# Side-chain chemistry at a nanobody interface with a CENP-V/GFA domain protein

This site on a bacterial CENP-V/GFA domain-containing protein mixes aromatic and aliphatic side chains with acidic ones and exposed backbone. A nanobody must cover the nonpolar surface while leaving the polar groups either paired or in water. All structures and binding effects here are computed predictions and may be mistaken.

Target sequence: MPSLLTLQGSCLCGAIGFEAKGAFTGFYLCHCQHCQKDTGSAHGANVFLEGATIEWLKGVAALTTYTLPGTRHSKSFCQHCGSALPTLNGSDLRVPAGCLDKAPPLTPSAHLFTASMAQWEPALGDIPRFKALP

Starting nanobody: EVQLVESGGGVVQPGGSLRLSCAASGFTISLKSMYWYRQAAGIERELIASIDMFGLKKYADSVKGRFTISRDNSENTMYLQMNSLRAEDTGLYYCVKPGPATEYYPEPSFVWGQGTLVTVSS

Predicted structure:
Amino acid sequence: MPSLLTLQGSCLCGAIGFEAKGAFTGFYLCHCQHCQKDTGSAHGANVFLEGATIEWLKGVAALTTYTLPGTRHSKSFCQHCGSALPTLNGSDLRVPAGCLDKAPPLTPSAHLFTASMAQWEPALGDIPRFKALP
Amino acid sequence: EVQLVESGGGVVQPGGSLRLSCAASGFTISLKSMYWYRQAAGIERELIASIDMFGLKKYADSVKGRFTISRDNSENTMYLQMNSLRAEDTGLYYCVKPGPATEYYPEPSFVWGQGTLVTVSS
């Protein structure tokens, strides 16, 4: 059987909370330029559920969704704090990994669009590491 | 109406090959994860192969290297190429997708085909 997941999360400011359920179909790190622009970072990290439902436990009126014209790229976010939230299309749910309140017991399935990755990303393994601020 | 119809099963000798088809209607196969399951008599259904919306393929250890999942988006059809068949591969083969059979989605569910029988025997 495909894995059935229950995921819980919230936005940065806490105004929006949700519970999502569905069949886990993949956990992907997307390095394309749209995902870089969307996140302001090297990649987007998303968990994908199919046959999914989402219950907005609070604050759904603050949920905003933007779709880039002429593309399938969309993002949902809290209008107060800007942080990323799930997008439901029919029964297909895309869940930004960073909005989850508990780390799911999941390992990323693959990197996507590495040919388009930011030029600074490959060097990340070579830079200094600190457990907190130096 | 969402439907999955399997075909291509039959009787084959050990070491032989079969290609199963799963014709999909009521949804676009390239936008969904799709699964092949099999069930031998008296045994629980076993997940044997999957392909997700990005094309990542996974296989059960029992079939890895012998079976290949694929799909043809122009025909809205998924395939299972079965090579080097063994007696243990005998069973009823199903294609499956997550999601409801209708446009209403109150709870997670799965859509199953009716199955196609594969018999591997001397």
């Amino acid at each position: 059987m495909p894995s059935l997941l229950t995921l819980q999360g919230s936005c940065l400011c806490g105004a929006i909370g949700f519970e999502a359920k569905g069949a886990f179909t993949g956990f992907y790190l997307c390095h394309c330029q749209h995902c870089q622009k969307d996140t302001g970072s090297a990649h987007g990290a998303n968990v994908f559920l199919e046959g999914a439902t989402i219950e907005w436990l609070k604050g759904v009126a603050a949920l905003t969704t933007y779709t880039l014209p002429g593309t399938r790229h969309s993002k949902s976010f809290c209008q107060h704090c800007g942080s990323a939230l799930p997008t439901l299309n029919g029964s297909d749910l895309r869940v930004p990994a960073g909005c989850l309140d508990k780390a799911p017991p999941l390992t990323p399935s693959a990197h996507l669009f590495t040919a388009s990755m930011a030029q600074w990303e490959p060097a990340l393994g070579d830079i200094p590491r600190f457990k907190a601020l130096p | 109406e969402v439907q999955l119809v399997e075909s291509g099963g039959g009787v084959v000798q050990p070491g032989g090959s079969l290609r199963l088809s799963c014709a999909a209607s009521g949804f676009t196969i390239s936008l969904k994860s799709m699964y092949w399951y099999r069930q031998a008599a008296g045994i629980e259904r076993e997940l044997i192969a999957s392909i997700d919306m990005f094309g990542l393929k996974k296989y059960a250890d029992s079939v890895k290297g012998r079976f290949t999942i694929s799909r043809d988006n122009s025909e809205n059809t998924m395939y299972l190429q079965m090579n080097s068949l063994r007696a243990e591969d005998t069973g009823l083969y199903y294609c499956v997708k997550p999601g409801p059979a209708t446009e209403y989605y109150p709870e997670p569910s799965f859509v199953w085909g009716q199955g196609t029988l594969v018999t591997v025997s001397s």

Numbering is sequential along each chain and follows no antibody scheme. Every swap is in the nanobody, and each candidate is compared with its parent, the best design so far.

## The aromatic contacts and CDR1

F110I, in CDR3, sharply decreases predicted affinity. The parent's phenylalanine lies against target P2, L4 and A23, whereas the candidate cannot be placed reliably. A smaller, branched side chain may be unable to span this nonpolar patch.

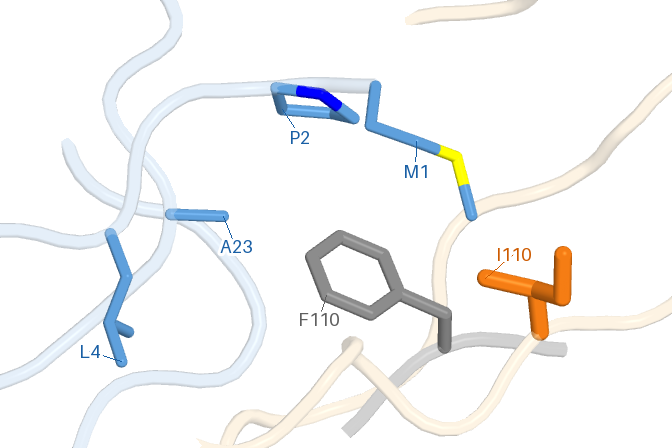
F110I beside target M1, P2, L4 and A23, with the old side chain gray, the new one orange and target residues blue. Dashes in these pictures mark polar contacts in a single prediction; the description keeps to bonds found in a majority of the models.

With S33N in CDR1 and E107Q in CDR3, the candidate comes out far behind in the prediction. Binder S33 rests on target T25 and hydrogen-bonds to target E50 through both backbone and side chain, while binder E107 has no lasting contact. No dependable complex emerges. Asparagine may crowd the serine's site, but the two swaps cannot be separated.

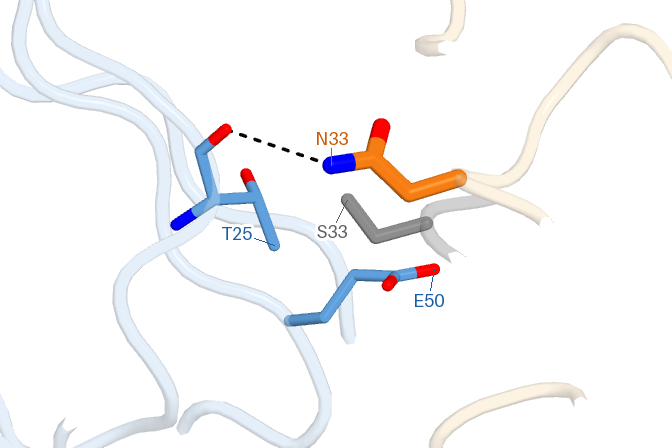
S33N near target T25 and E50.

The CDR2 swap F54G gives a much poorer predicted binder. The original ring meets target Y28, F48 and L112, and without it the binding arrangement is uncertain. Glycine probably leaves this hydrophobic cluster uncovered and may also loosen the loop.

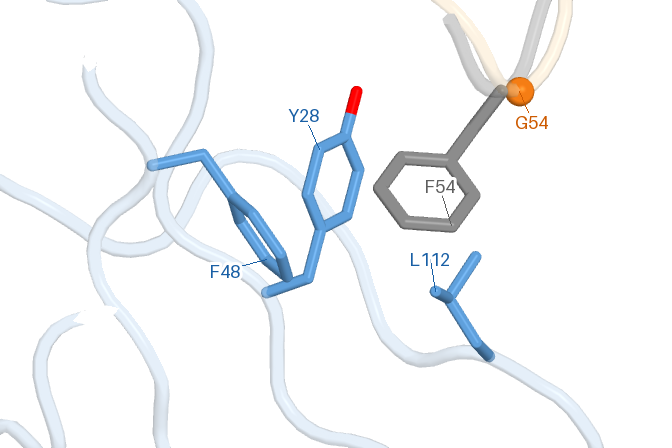
F54G laid onto the parent's pose, with target Y28, F48 and L112.

Combining S33A in CDR1 with A101V in CDR3 increases predicted affinity. Binder A33 gives up the hydroxyl's hydrogen bond to target E50 but keeps the backbone bond and the contact with target T25. Position 101, previously without a stable partner, now lies against target G51 and T53 and forms a backbone hydrogen bond to target S91. Either swap could be responsible, and both are carried forward.

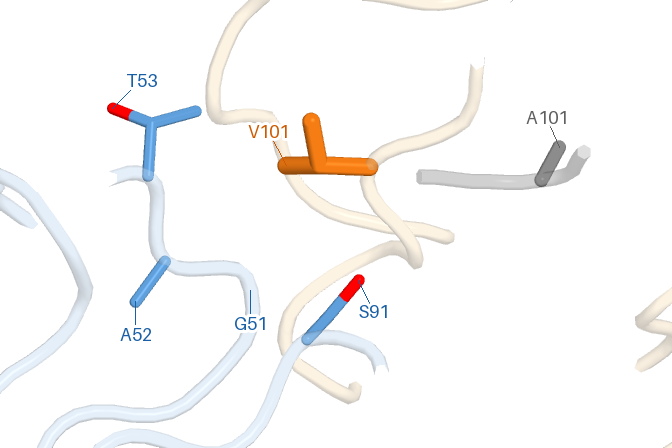
A101V with target G51, A52, T53 and S91, the old binder laid onto the new pose.

L31E, in CDR1, scores far below this new parent in the prediction. The leucine only grazes target E50, and the candidate has no reliable placement, so lost contacts explain little. Repulsion from that acidic residue or a disturbed CDR1 shape is possible.

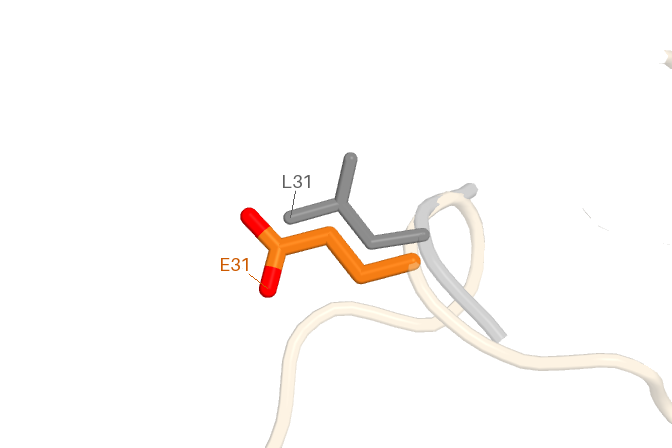
L31E laid onto the parent's pose, with no target residue close enough to draw.

For the adjacent swap K32Y, predicted affinity is much lower. The lysine forms a salt bridge with target D92, which a neutral tyrosine cannot reproduce. The candidate's geometry is unresolved, but losing the charge pair is a plausible cause.

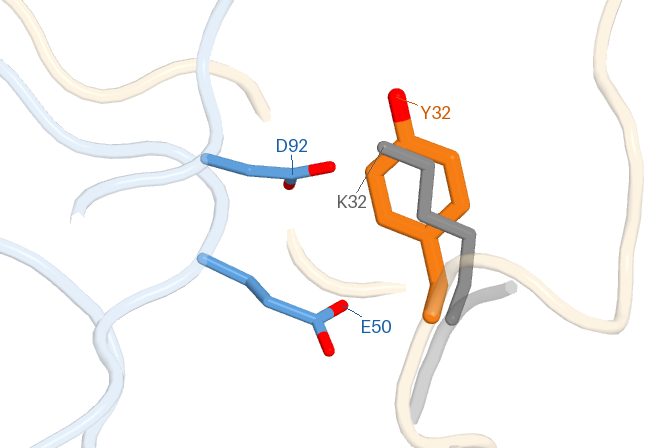
K32Y laid onto the parent's pose, near target E50 and D92.

## CDR3 and the target's N-terminus

P98I, in CDR3, comes out ahead in the prediction and becomes the parent. Isoleucine retains proline's contacts with target A23 and E50 and also reaches target P2. Elsewhere, binder P108 gains target G51 and loses target K21, binder Y37 leaves target P2, and binder F110 leaves target L4. Better filling of the space beside target A23 may outweigh these losses.

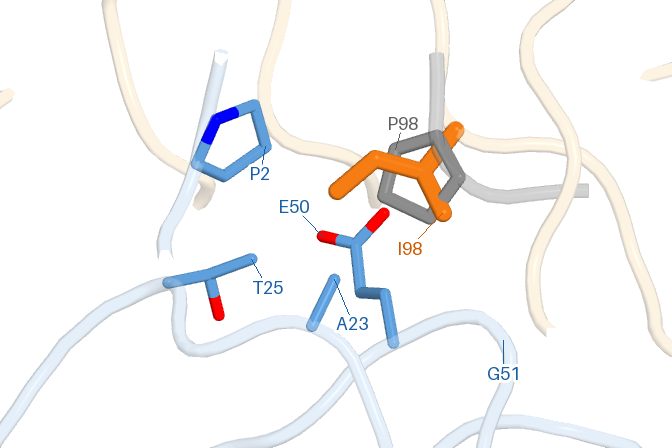
P98I among target P2, A23, T25, E50 and G51.

At the next CDR3 position, G99R yields a better predicted binder and is kept. Arginine, like glycine, only brushes target G51, while binder I98 loses target P2 and binder P108 loses target G22 and G51. The contacts do not explain the gain, which might reflect a stiffer loop or added positive charge near an acidic surface.

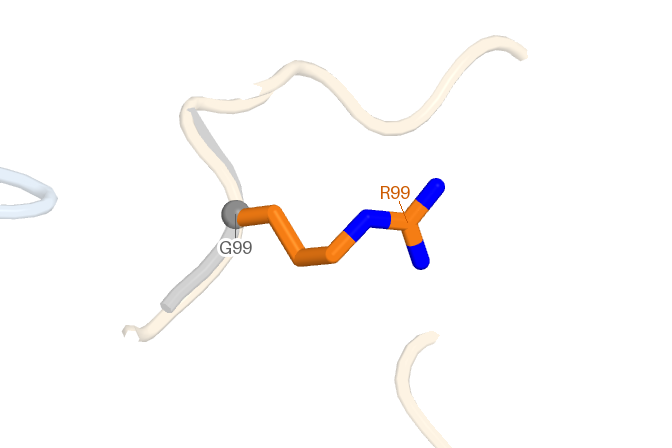
G99R, with no target residue close enough to draw.

With I98Y, predicted affinity decreases steeply. Tyrosine preserves isoleucine's contacts with target A23 and E50, extends to target P2 and L4, and hydrogen-bonds to the backbone of that proline. These additions do not account for the drop, though accommodating a bulky ring may strain the interface.

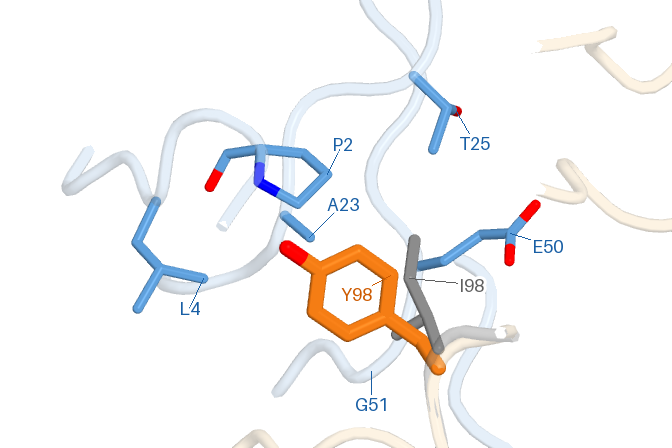
I98Y among target P2, L4, A23 and E50.

Y35R, in CDR1, falls far behind the parent in the prediction. The tyrosine lies against target P2, whereas the arginine candidate adopts no convincing bound position. Aromatic rings stack well on proline, and a flexible, charged side chain is probably a poor substitute.

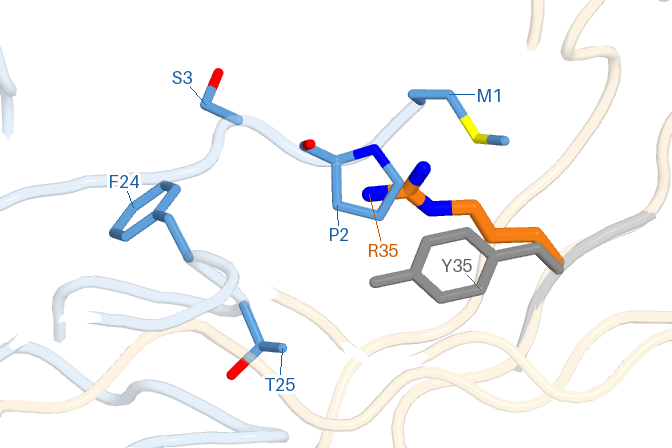
Y35R laid onto the parent's pose, near target M1, P2, S3, F24 and T25.

The CDR3 pair I98K and V101L makes a much poorer predicted binder. In the parent, I98 meets target A23 and E50, and V101 engages target G51, T53 and S91. The candidate's contacts cannot be assigned with confidence. Partly burying a lysine may be costly, although the larger leucine could also contribute.

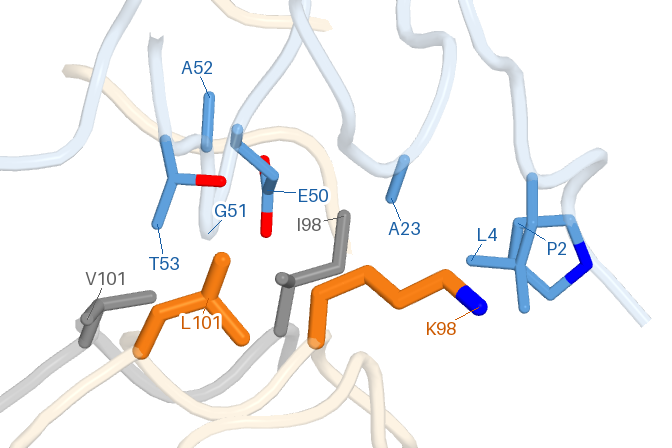
I98K and V101L with target A23, E50, G51, T53 and their neighbours.

V101A alone leaves predicted affinity essentially unchanged, and the parent keeps valine. Alanine loses target T53 but retains the contact with target G51 and the backbone bond to target S91, while binder P108 regains target G22. Valine's extra methyl groups thus seem dispensable. This hints that S33A supplied the earlier joint gain, although CDR3 has changed since that comparison.

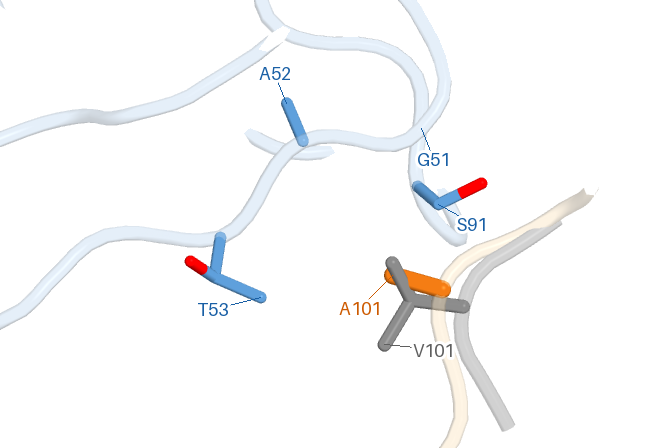
V101A beside target G51, A52, T53 and S91.

## CDR2 and the neighbouring loops

Together, the CDR2 swaps D52V and L56T greatly decrease predicted affinity. Both original residues lie against target Y28, and the aspartate also hydrogen-bonds to it. Their replacements merely skim that ring, with valine also grazing target T25, and binder K32 loses its contact with target E50. A looser hold on the tyrosine is the likely cause, though neither swap is isolated.

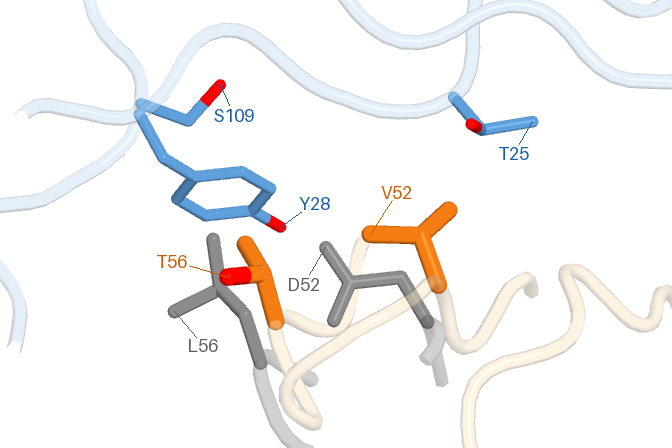
D52V and L56T near target T25, Y28 and S109.

The candidate carrying A33K and I98Q scores far below the parent in the prediction. Lysine keeps alanine's contacts with target T25 and E50 and adds a hydrogen bond to the threonine's backbone. Glutamine keeps target A23 and E50 and adds target G51, while binder Y37 and F110 gain target P2 and A23, respectively. The contacts alone do not explain the loss, but removing water from either long polar side chain may cost more than they return.

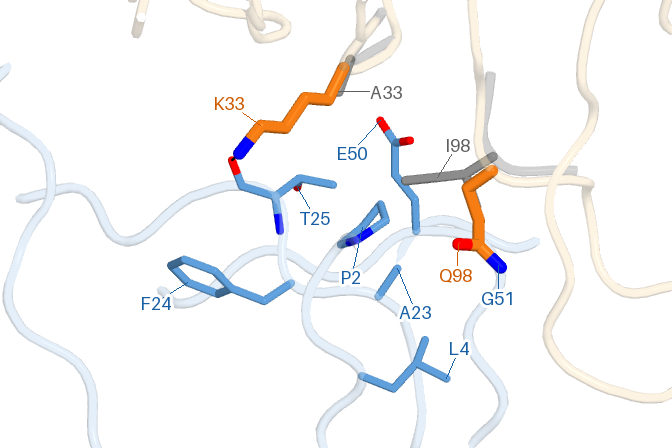
A33K and I98Q with target A23, T25, E50, G51 and their neighbours.

For Y35N in CDR1, predicted affinity is far lower. Asparagine loses tyrosine's contact with target P2 and finds no steady partner, and a new salt bridge between binder K97 and target E50 evidently does not compensate. Taken with Y35R, this suggests that the ring itself matters.

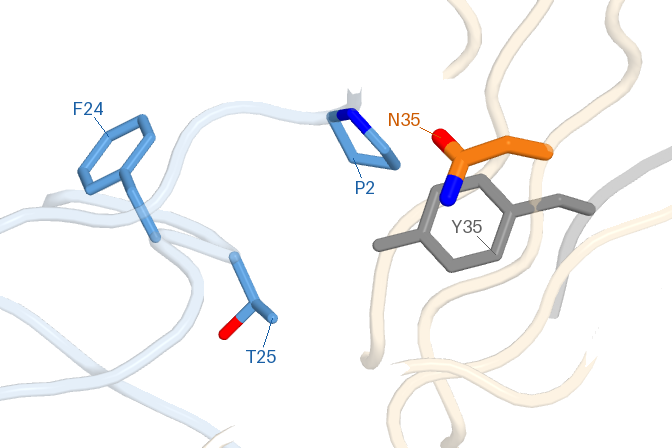
Y35N near target P2, F24 and T25.

Pairing M53R in CDR2 with V101A puts the candidate far behind in the prediction. Position 53 trades nonpolar contact with target F48 for a salt bridge to target D92. Binder A101 only grazes target G51 and T53 and lacks the bond to target S91. Binder K32 and Y37 lose packing against target E50 and M1, respectively, while binder I98 and P108 gain target P2 and G22. Because V101A alone is neutral in this parent, M53R is the probable cause, perhaps by uncovering target F48.

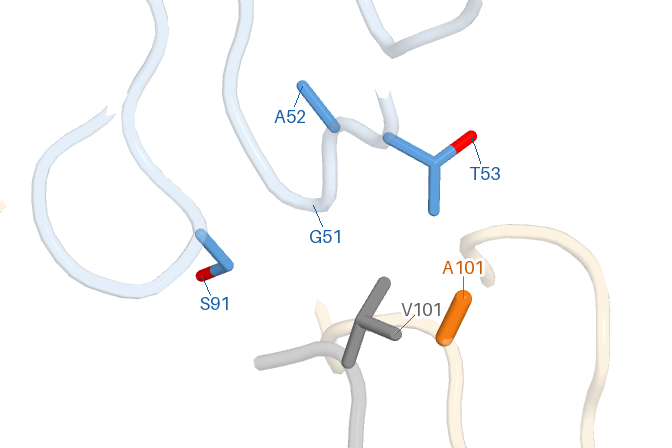
V101A in the double swap, beside target G51, A52, T53 and S91.

I98R, in CDR3, is a much poorer predicted binder. Isoleucine fits against target A23 and E50, but no trustworthy arrangement is found with arginine. Despite the nearby acid, this position appears ill suited to a long, charged side chain.

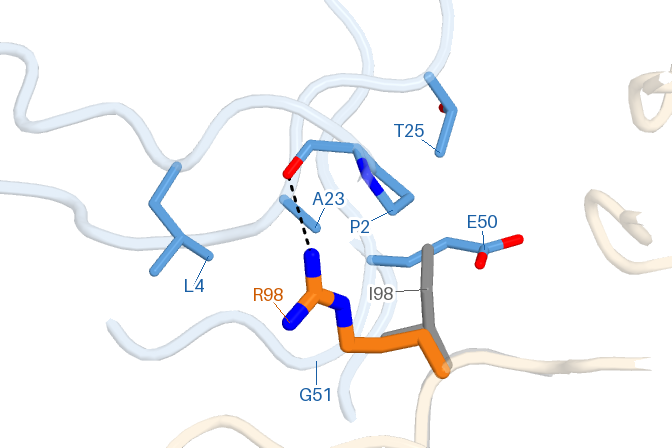
I98R among target P2, L4, A23 and E50.

## The assembled interface

The best design carries S33A, P98I, G99R and A101V. Its modelled interface is confident, and its predicted affinity is far higher than that of the starting nanobody.

Final nanobody: EVQLVESGGGVVQPGGSLRLSCAASGFTISLKAMYWYRQAAGIERELIASIDMFGLKKYADSVKGRFTISRDNSENTMYLQMNSLRAEDTGLYYCVKIRPVTEYYPEPSFVWGQGTLVTVSS

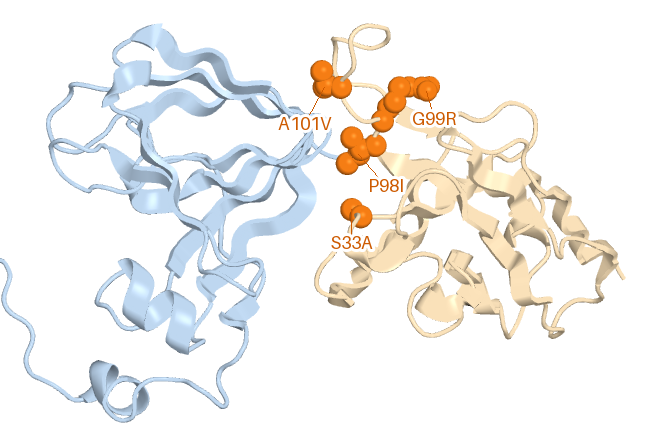
The final complex, with the target pale blue, the binder pale orange and side chains that differ from the start as orange spheres.

The predictions favor aromatic cover for two nonpolar patches. Binder F54, supported by M53, covers the cluster of target Y28, F48 and L112, with binder D52 and L56 holding the tyrosine through hydrogen bonding and packing. Binder Y35 and F110 cover target P2, while framework Y37 and W112 meet target M1.

Around target A23, T25 and E50, they favor a small residue at binder position 33 and a medium-sized aliphatic one, isoleucine, at 98. Binder K32 is best kept for its pairing with target D92. In the binder, leucine is preferred to glutamate at 31 and arginine to glycine at 99, for reasons the contacts leave open, and 101 accepts alanine or valine.

The predictions disfavor removing the interface rings, placing bulky or long polar side chains at binder position 98, and exchanging nonpolar contact for charge. An added hydrogen bond or salt bridge does not by itself make a better predicted binder.